The target was the T6SS transcription factor RovC-like DNA binding domain-containing protein from Alphaproteobacteria.

Target sequence: MTAQQRRRLKNMLRAVDGRMNHADYREIAEVIFGVERVAAEPWKTSALRDAVLDLVKDGFAMINGGYRKLLRHRRRN

Starting minibinder sequence: QSPMVQAAKFKNKKARKKAMRELAEIYDHYASLILKVILGEDDSEEAKVEKKRKILELLAEQRKELREKFKKDKAEADKVDAAQ

Modelled complex:
């Protein structure tokens, strides 16, 4: 398992925890990426917003047994 | 509200950094435990059910520890704020 895959897995777990505690996606991004980086661009068009949406989706899929697909670092429609 | 999100809003900088560090340590501890469960080699449907059960259990334990630690950190941060 690569260091990049391990970092993504940790971020997915933080994203899932945030959603289970009713944090909005911007709040999750601030925890994962930092307040300053999130504030550097408009939230609605930020690549960080897209990253958090994917982390949440992949994190819940991982809990339901999809961890092998997530470790392949692939997006699927 | 997430304890980490709330700790990030503490007014006093030292209290904020301390709380965020302590909560991050709890996240890192449980991430290591959950990663071990995920990386187990058994792919059977029975193993997937057991892995899900264990992951949800660890997340519940993490949530409890985060709330307990945050409660202490919030009390200390409020005490510091009141002294200013």
């Amino acid at each position: 398992m690569t260091a990049q895959q391990r970092r993504r897995l940790k971020n997915m777990l933080r994203a899932v925890d945030g959603r289970m505690n009713h944090a909005d996606y911007r709040e999750i991004a601030e925890v994962i990426f930092g307040v300053e980086r999130v504030a550097a661009e408009p939230w609605k068009t930020s690549a960080l917003r897209d990253a958090v949406l994917d982390l949440v989706k992949d994190g819940f899929a991982m809990i339901n047994g999809g961890y092998r697909k997530l470790l392949r670092h692939r997006r699927r429609n | 509200q997430s304890p980490m999100v709330q700790a990030a809003k503490f007014k006093n900088k030292k209290a904020r950094k301390k709380a965020m560090r302590e909560l991050a340590e709890i996240y890192d501890h449980y991430a290591s435990l959950i990663l071990k469960v995920i990386l187990g080699e058994d792919d059977s449907e029975e193993a997937k059910v057991e892995k899900k059960r264990k992951i949800l259990e660890l997340l519940a334990e993490q949530r409890k520890e985060l709330r307990e630690k945050f409660k202490k950190d919030k009390a200390e941060a409020d005490k510091v704020d009141a002294a200013q």

All structures and binding effects here are model predictions, and experiments might show otherwise.

In round 1, the binder replacements Lys51Phe, Lys52Met and Ile55Leu scored far below the starting design, which remained the template. In helix 3, Lys51 had hydrogen-bonded to target Tyr67 and Lys52 to target Asn64. Neither new side chain could donate such a bond, but the variant could not be placed confidently, leaving the cause uncertain.

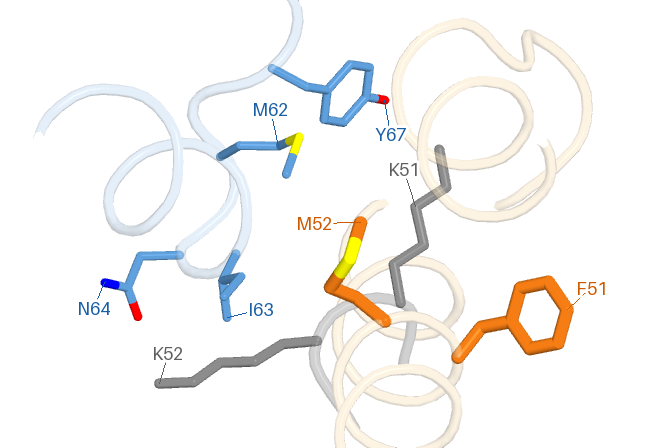
Lys52Met and Lys51Phe, laid onto the template pose near target Ile63, Asn64 and Tyr67, with old side chains gray, new ones orange and target residues blue. The close-ups each come from a single predicted structure, whose polar contacts are dashed; the discussion ignores those that don't recur across predictions.

Round 2 combined Lys48Arg, Gln62Trp and Leu66Phe in helix 3, and predicted binding was reduced. Lys48 had only grazed target Gly65, and the other two target Asp17. The aromatic rings may have been too bulky, although no reliable pose emerged.

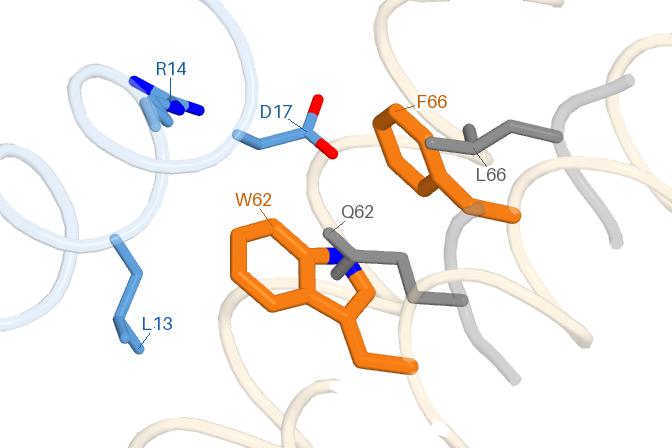
Gln62Trp and Leu66Phe near target Leu13, Arg14 and Asp17.

With Lys48Asn and Lys52Phe, round 3 fell far below the template. Lys52 had rested against target Ile63 and Asn64, and phenylalanine could not reproduce its hydrogen bond. The binding mode was unresolved.

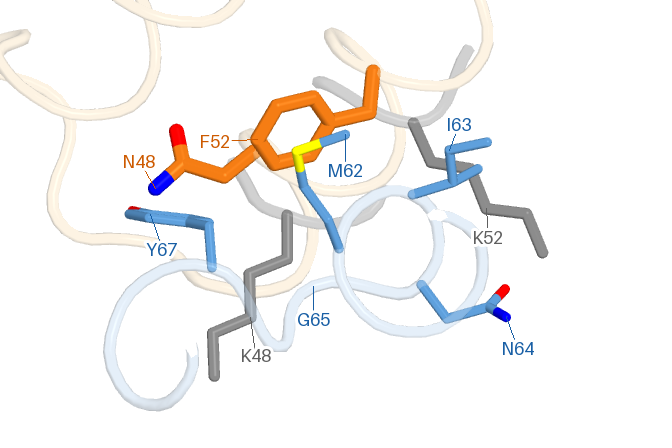
Lys52Phe and Lys48Asn, laid onto the template pose near target Ile63, Asn64 and Gly65.

Round 4 introduced Gly40Leu, Leu66His and Arg67Leu, and predicted binding was greatly reduced, with no dependable pose. These binder positions had made little or no contact, so lost interactions offered no explanation. Leucine may have strained the loop after helix 2, where glycine allowed more backbone freedom.

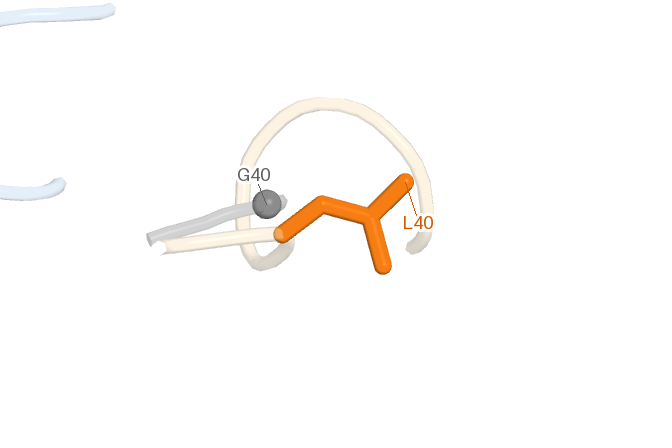
Gly40Leu, with no target residue close enough to be drawn.

Arg63Glu and Leu66Arg, in round 5, also scored far below the template. Binder Arg63 had brushed target Met20 and Asn21, close to the acidic target Asp17. Reversing its charge there may have been unfavorable, but the model gave no trustworthy placement.

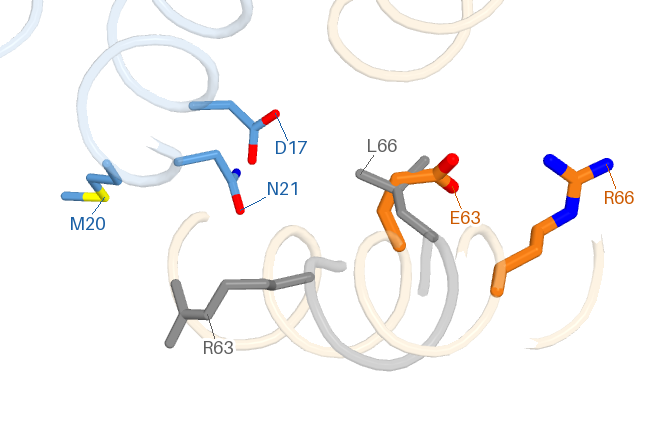
Arg63Glu and Leu66Arg, laid onto the template pose near target Asp17, Met20 and Asn21.

In round 6, Ala8Leu and Leu56Lys improved predicted binding, and this variant became the template. Ala8 in helix 1 had made no lasting contact, whereas leucine reached target Glu30, Val31 and Val35, a largely nonpolar patch suited to its side chain. Binder Ala31 also settled against target Leu9, and binder Ile38 and Leu39 against target Leu71. Position 56 lost its contact with target Ile63, and the hydrogen bonds from binder Lys51 and Lys52 disappeared. The added hydrophobic burial plausibly outweighed these losses.

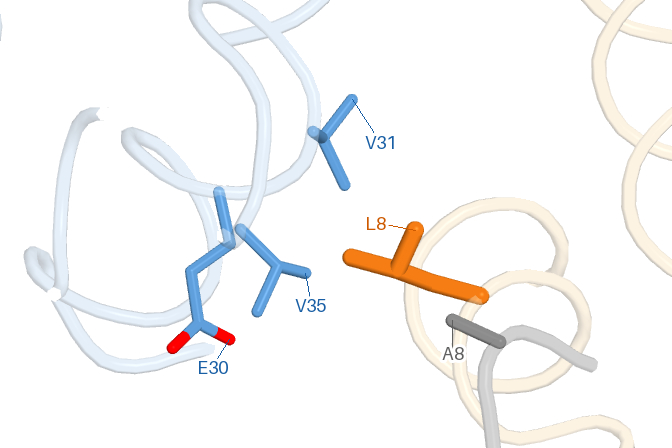
Ala8Leu beside target Glu30, Val31 and Val35.

Round 7 paired Ser2Ala with Leu59Asn and scored far below the new template, without a confident pose. Ser2, near the binder's N terminus, had been peripheral, but Leu59 in helix 3 had lain against target Ile63. A polar amide would probably suit that hydrophobic neighbor poorly.

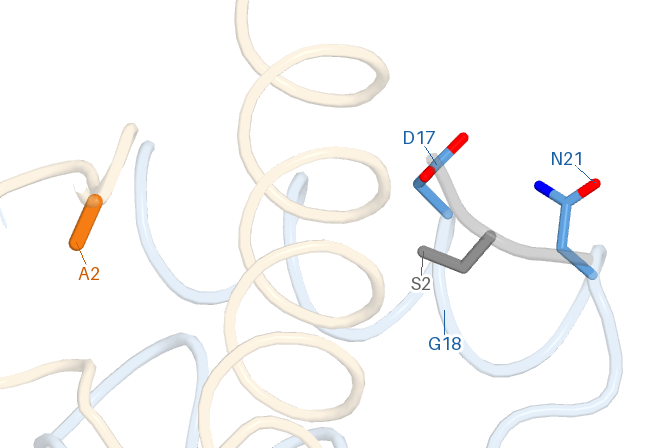
Ser2Ala, laid onto the template pose near target Asp17, Gly18 and Asn21.

For Lys51Arg and Arg63Lys in round 8, predicted binding was sharply reduced although both charges were conserved. Lys51 had leaned on target Tyr67, and Arg63 had skimmed target Asp17 and Met20. Side-chain shape may therefore have mattered, though no firm pose was available to show how.

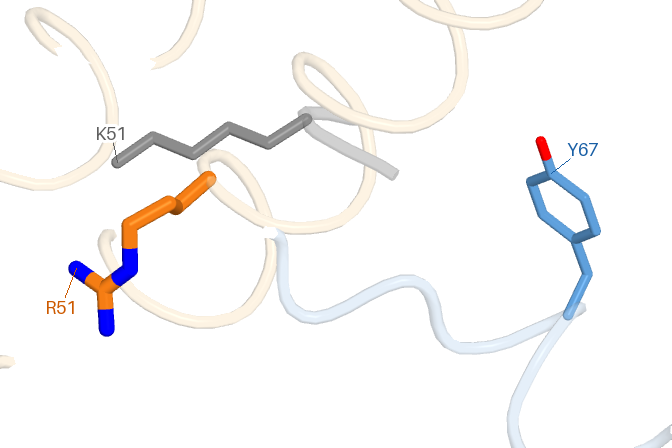
Lys51Arg beside target Tyr67.

Round 9, with Pro3Glu and Ile55Val, scored below the template. Position 3 lost a marginal contact with target Asp17. Ile55 had packed against target Tyr67, whereas the shorter valine only brushed target Ile63. Contacts from binder Ala31 to target Leu9, and from Ile38 and Leu39 to target Leu71, also vanished, suggesting looser hydrophobic packing.

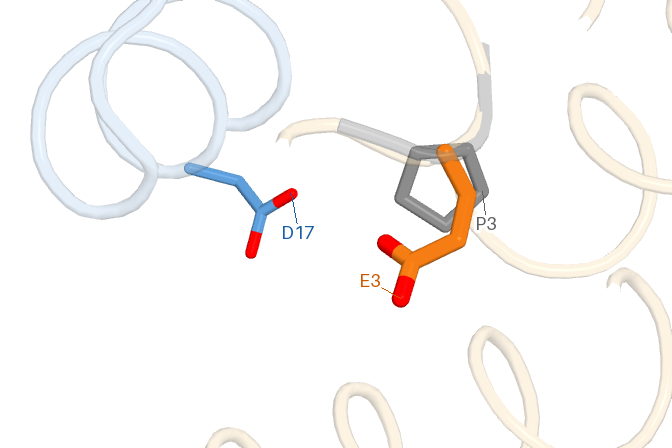
Pro3Glu near target Asp17.

Lys52Gln and Ile55Leu followed in round 10, greatly reducing predicted binding. Gln52 made only glancing contacts where lysine had rested on target Asn64, and Leu55 gave up target Tyr67 for a faint touch on target Met62. Binder Lys51 also left that tyrosine, and Leu39 left target Leu71. Together with round 9, this suggested that isoleucine's particular shape suited position 55.

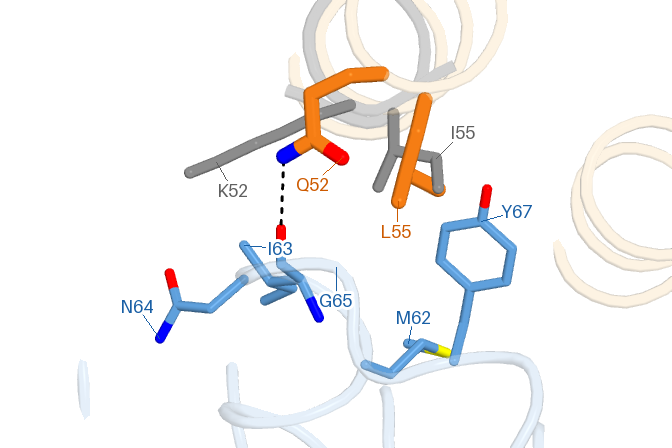
Lys52Gln and Ile55Leu near target Met62, Asn64 and Tyr67.

In round 11, Pro3Gly, Leu39Phe and Leu59Met scored far below the template. Both leucines had met aliphatic partners, Leu39 at target Leu71 and Leu59 at target Ile63. The replacements there stayed hydrophobic, which pointed to fit or to added flexibility from glycine, but the pose was too uncertain to tell.

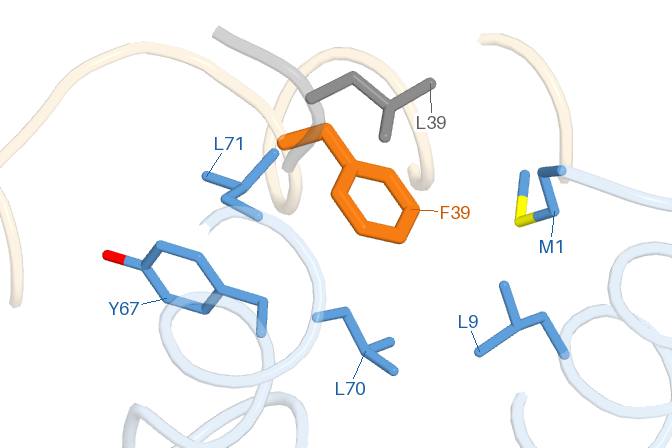
Leu39Phe near target Met1, Leu9 and Leu71.

Round 12 tested Pro3Ser, Asn12His and Ala24Ser, which scored above the template and were carried forward. Ala24 in helix 2 had scarcely reached target Arg14, whereas the serine hydroxyl hydrogen-bonded to it. Binder Asp42 gained a salt bridge with target Arg68, while Leu39 lost target Leu71. Since Ser3 and His12 made no persistent contact, Ser24 was the likeliest contributor, though it was not tested alone.

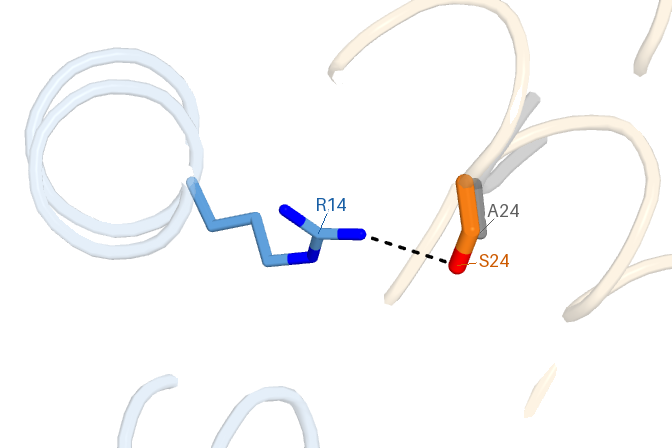
Ala24Ser beside target Arg14.

Predicted binding was greatly reduced by Ser2Ile, Glu41Asp and Lys52Arg in round 13. Ile2 pressed more closely than serine on target Asp17, Gly18 and Asn21, and Asp41 stayed out of contact. Arg52 added packing on target Ile63 and a hydrogen bond to the backbone of target Asn64, while binder Ser32 bonded to target Arg6. However, binder Leu8 lost target Val35, Ile38 lost target Leu71, and Asp28 lost its salt bridge to target Arg14. The local gains apparently came at the expense of the wider fit.

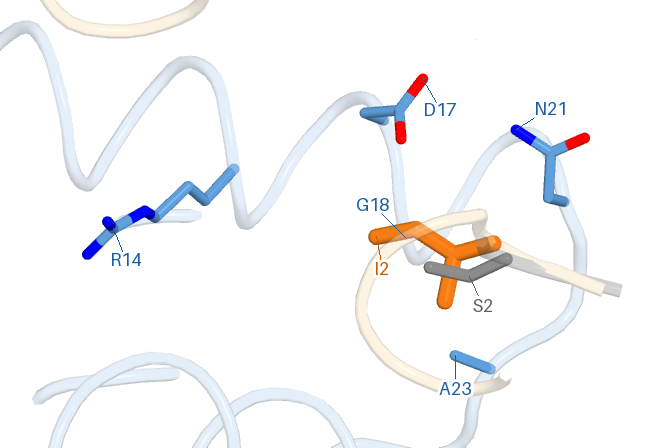
Ser2Ile beside target Asp17, Gly18 and Asn21.

Round 14 brought in Leu35Phe, Leu39Tyr and Lys51Phe, and landed far below the template. Of these positions, only Leu35 in helix 2 had been steadily engaged, against target Met1, Arg6 and Leu9. A ring may have crowded that site, but the complex could not be modelled reliably.

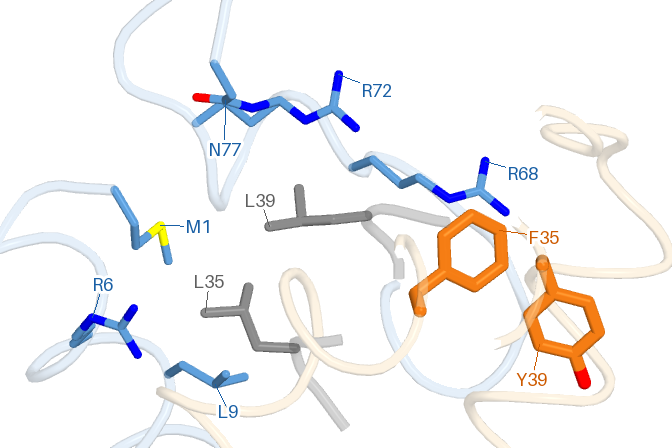
Leu35Phe and Leu39Tyr, laid onto the template pose near target Met1, Arg6 and Leu9.

With Tyr27Arg, Asp42Phe and Lys52Arg in round 15, predicted binding dropped steeply and no credible pose remained. Tyr27 in helix 2 had lain across target Leu13, Arg14 and Asp17, hydrogen-bonding to the last. Arginine put a positive charge near target Lys10 and Arg14, while Phe42 could not keep the salt bridge to target Arg68. Either could have contributed.

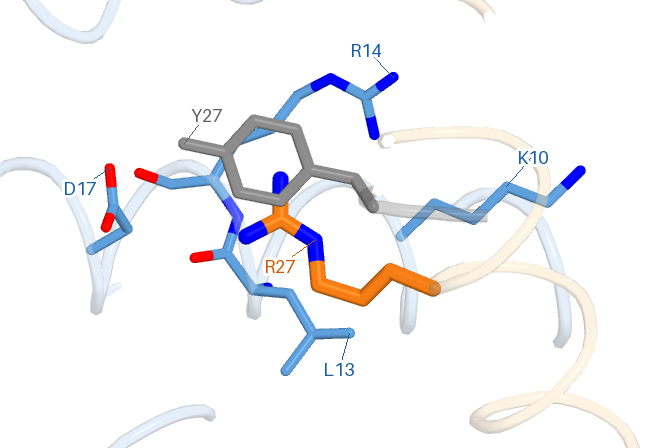
Tyr27Arg, laid onto the template pose near target Lys10, Leu13, Arg14 and Asp17.

In round 16, Leu39Asn and Gln62Met scored far above the template and were retained. Gln62 had only grazed target Leu13, whereas methionine packed against it, plausibly because a flexible nonpolar chain fitted there better than an amide or the tryptophan of round 2. Asn39 lightly touched target Met1, where leucine had held no steady contact. Along helix 2, Ser24 now hydrogen-bonded to target Lys10, Tyr27 also reached that lysine, and Asp28 switched its salt bridge from target Arg14 to Arg6. The two replacements' contributions were not separated.

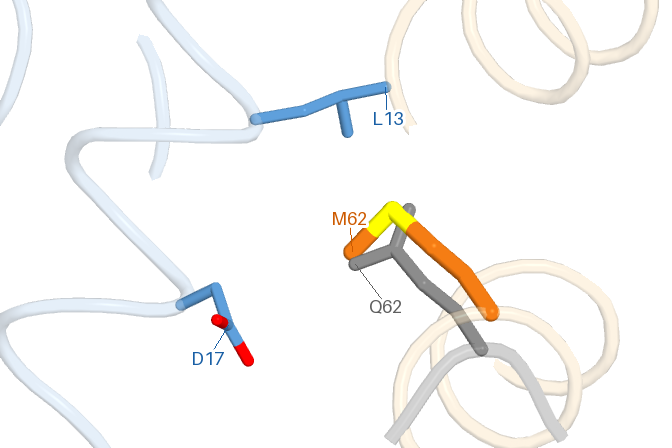
Gln62Met near target Leu13 and Asp17.

This variant was the best overall, scoring far above the starting design with a confidently predicted interface. It carried Pro3Ser, Ala8Leu, Asn12His, Ala24Ser, Leu39Asn, Leu56Lys and Gln62Met.

Final sequence: QSSMVQALKFKHKKARKKAMRELSEIYDHYASLILKVINGEDDSEEAKVEKKRKIKELLAEMRKELREKFKKDKAEADKVDAAQ

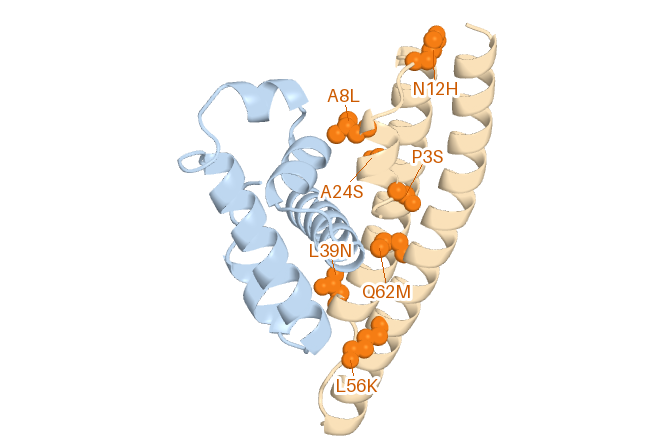
The final complex, with the target pale blue, the binder pale orange and side chains that differ from the start as orange spheres.

The predictions favored aliphatic binder side chains over the target's hydrophobic patches: Met4 and Leu8 at target Val31, Ala31, Ile34 and Leu35 at target Leu9, Met62 at target Leu13, Ile38 and Ile55 at target Tyr67, and Leu59 at target Ile63. Polar partners complemented these, with binder Tyr27 and Arg63 bonding to target Asp17, Ser24 to target Lys10, Asp28 to target Arg6, and Lys9 to target Glu27.

The predictions also favored keeping binder Lys51 and Lys52 beside target Tyr67 and Asn64, and avoiding new aromatic rings along helices 2 and 3. Even conservative replacements of Ile55, Leu59 or Arg63 appeared only in lower-scoring variants. Because every round combined replacements, these preferences remained inferences about individual positions.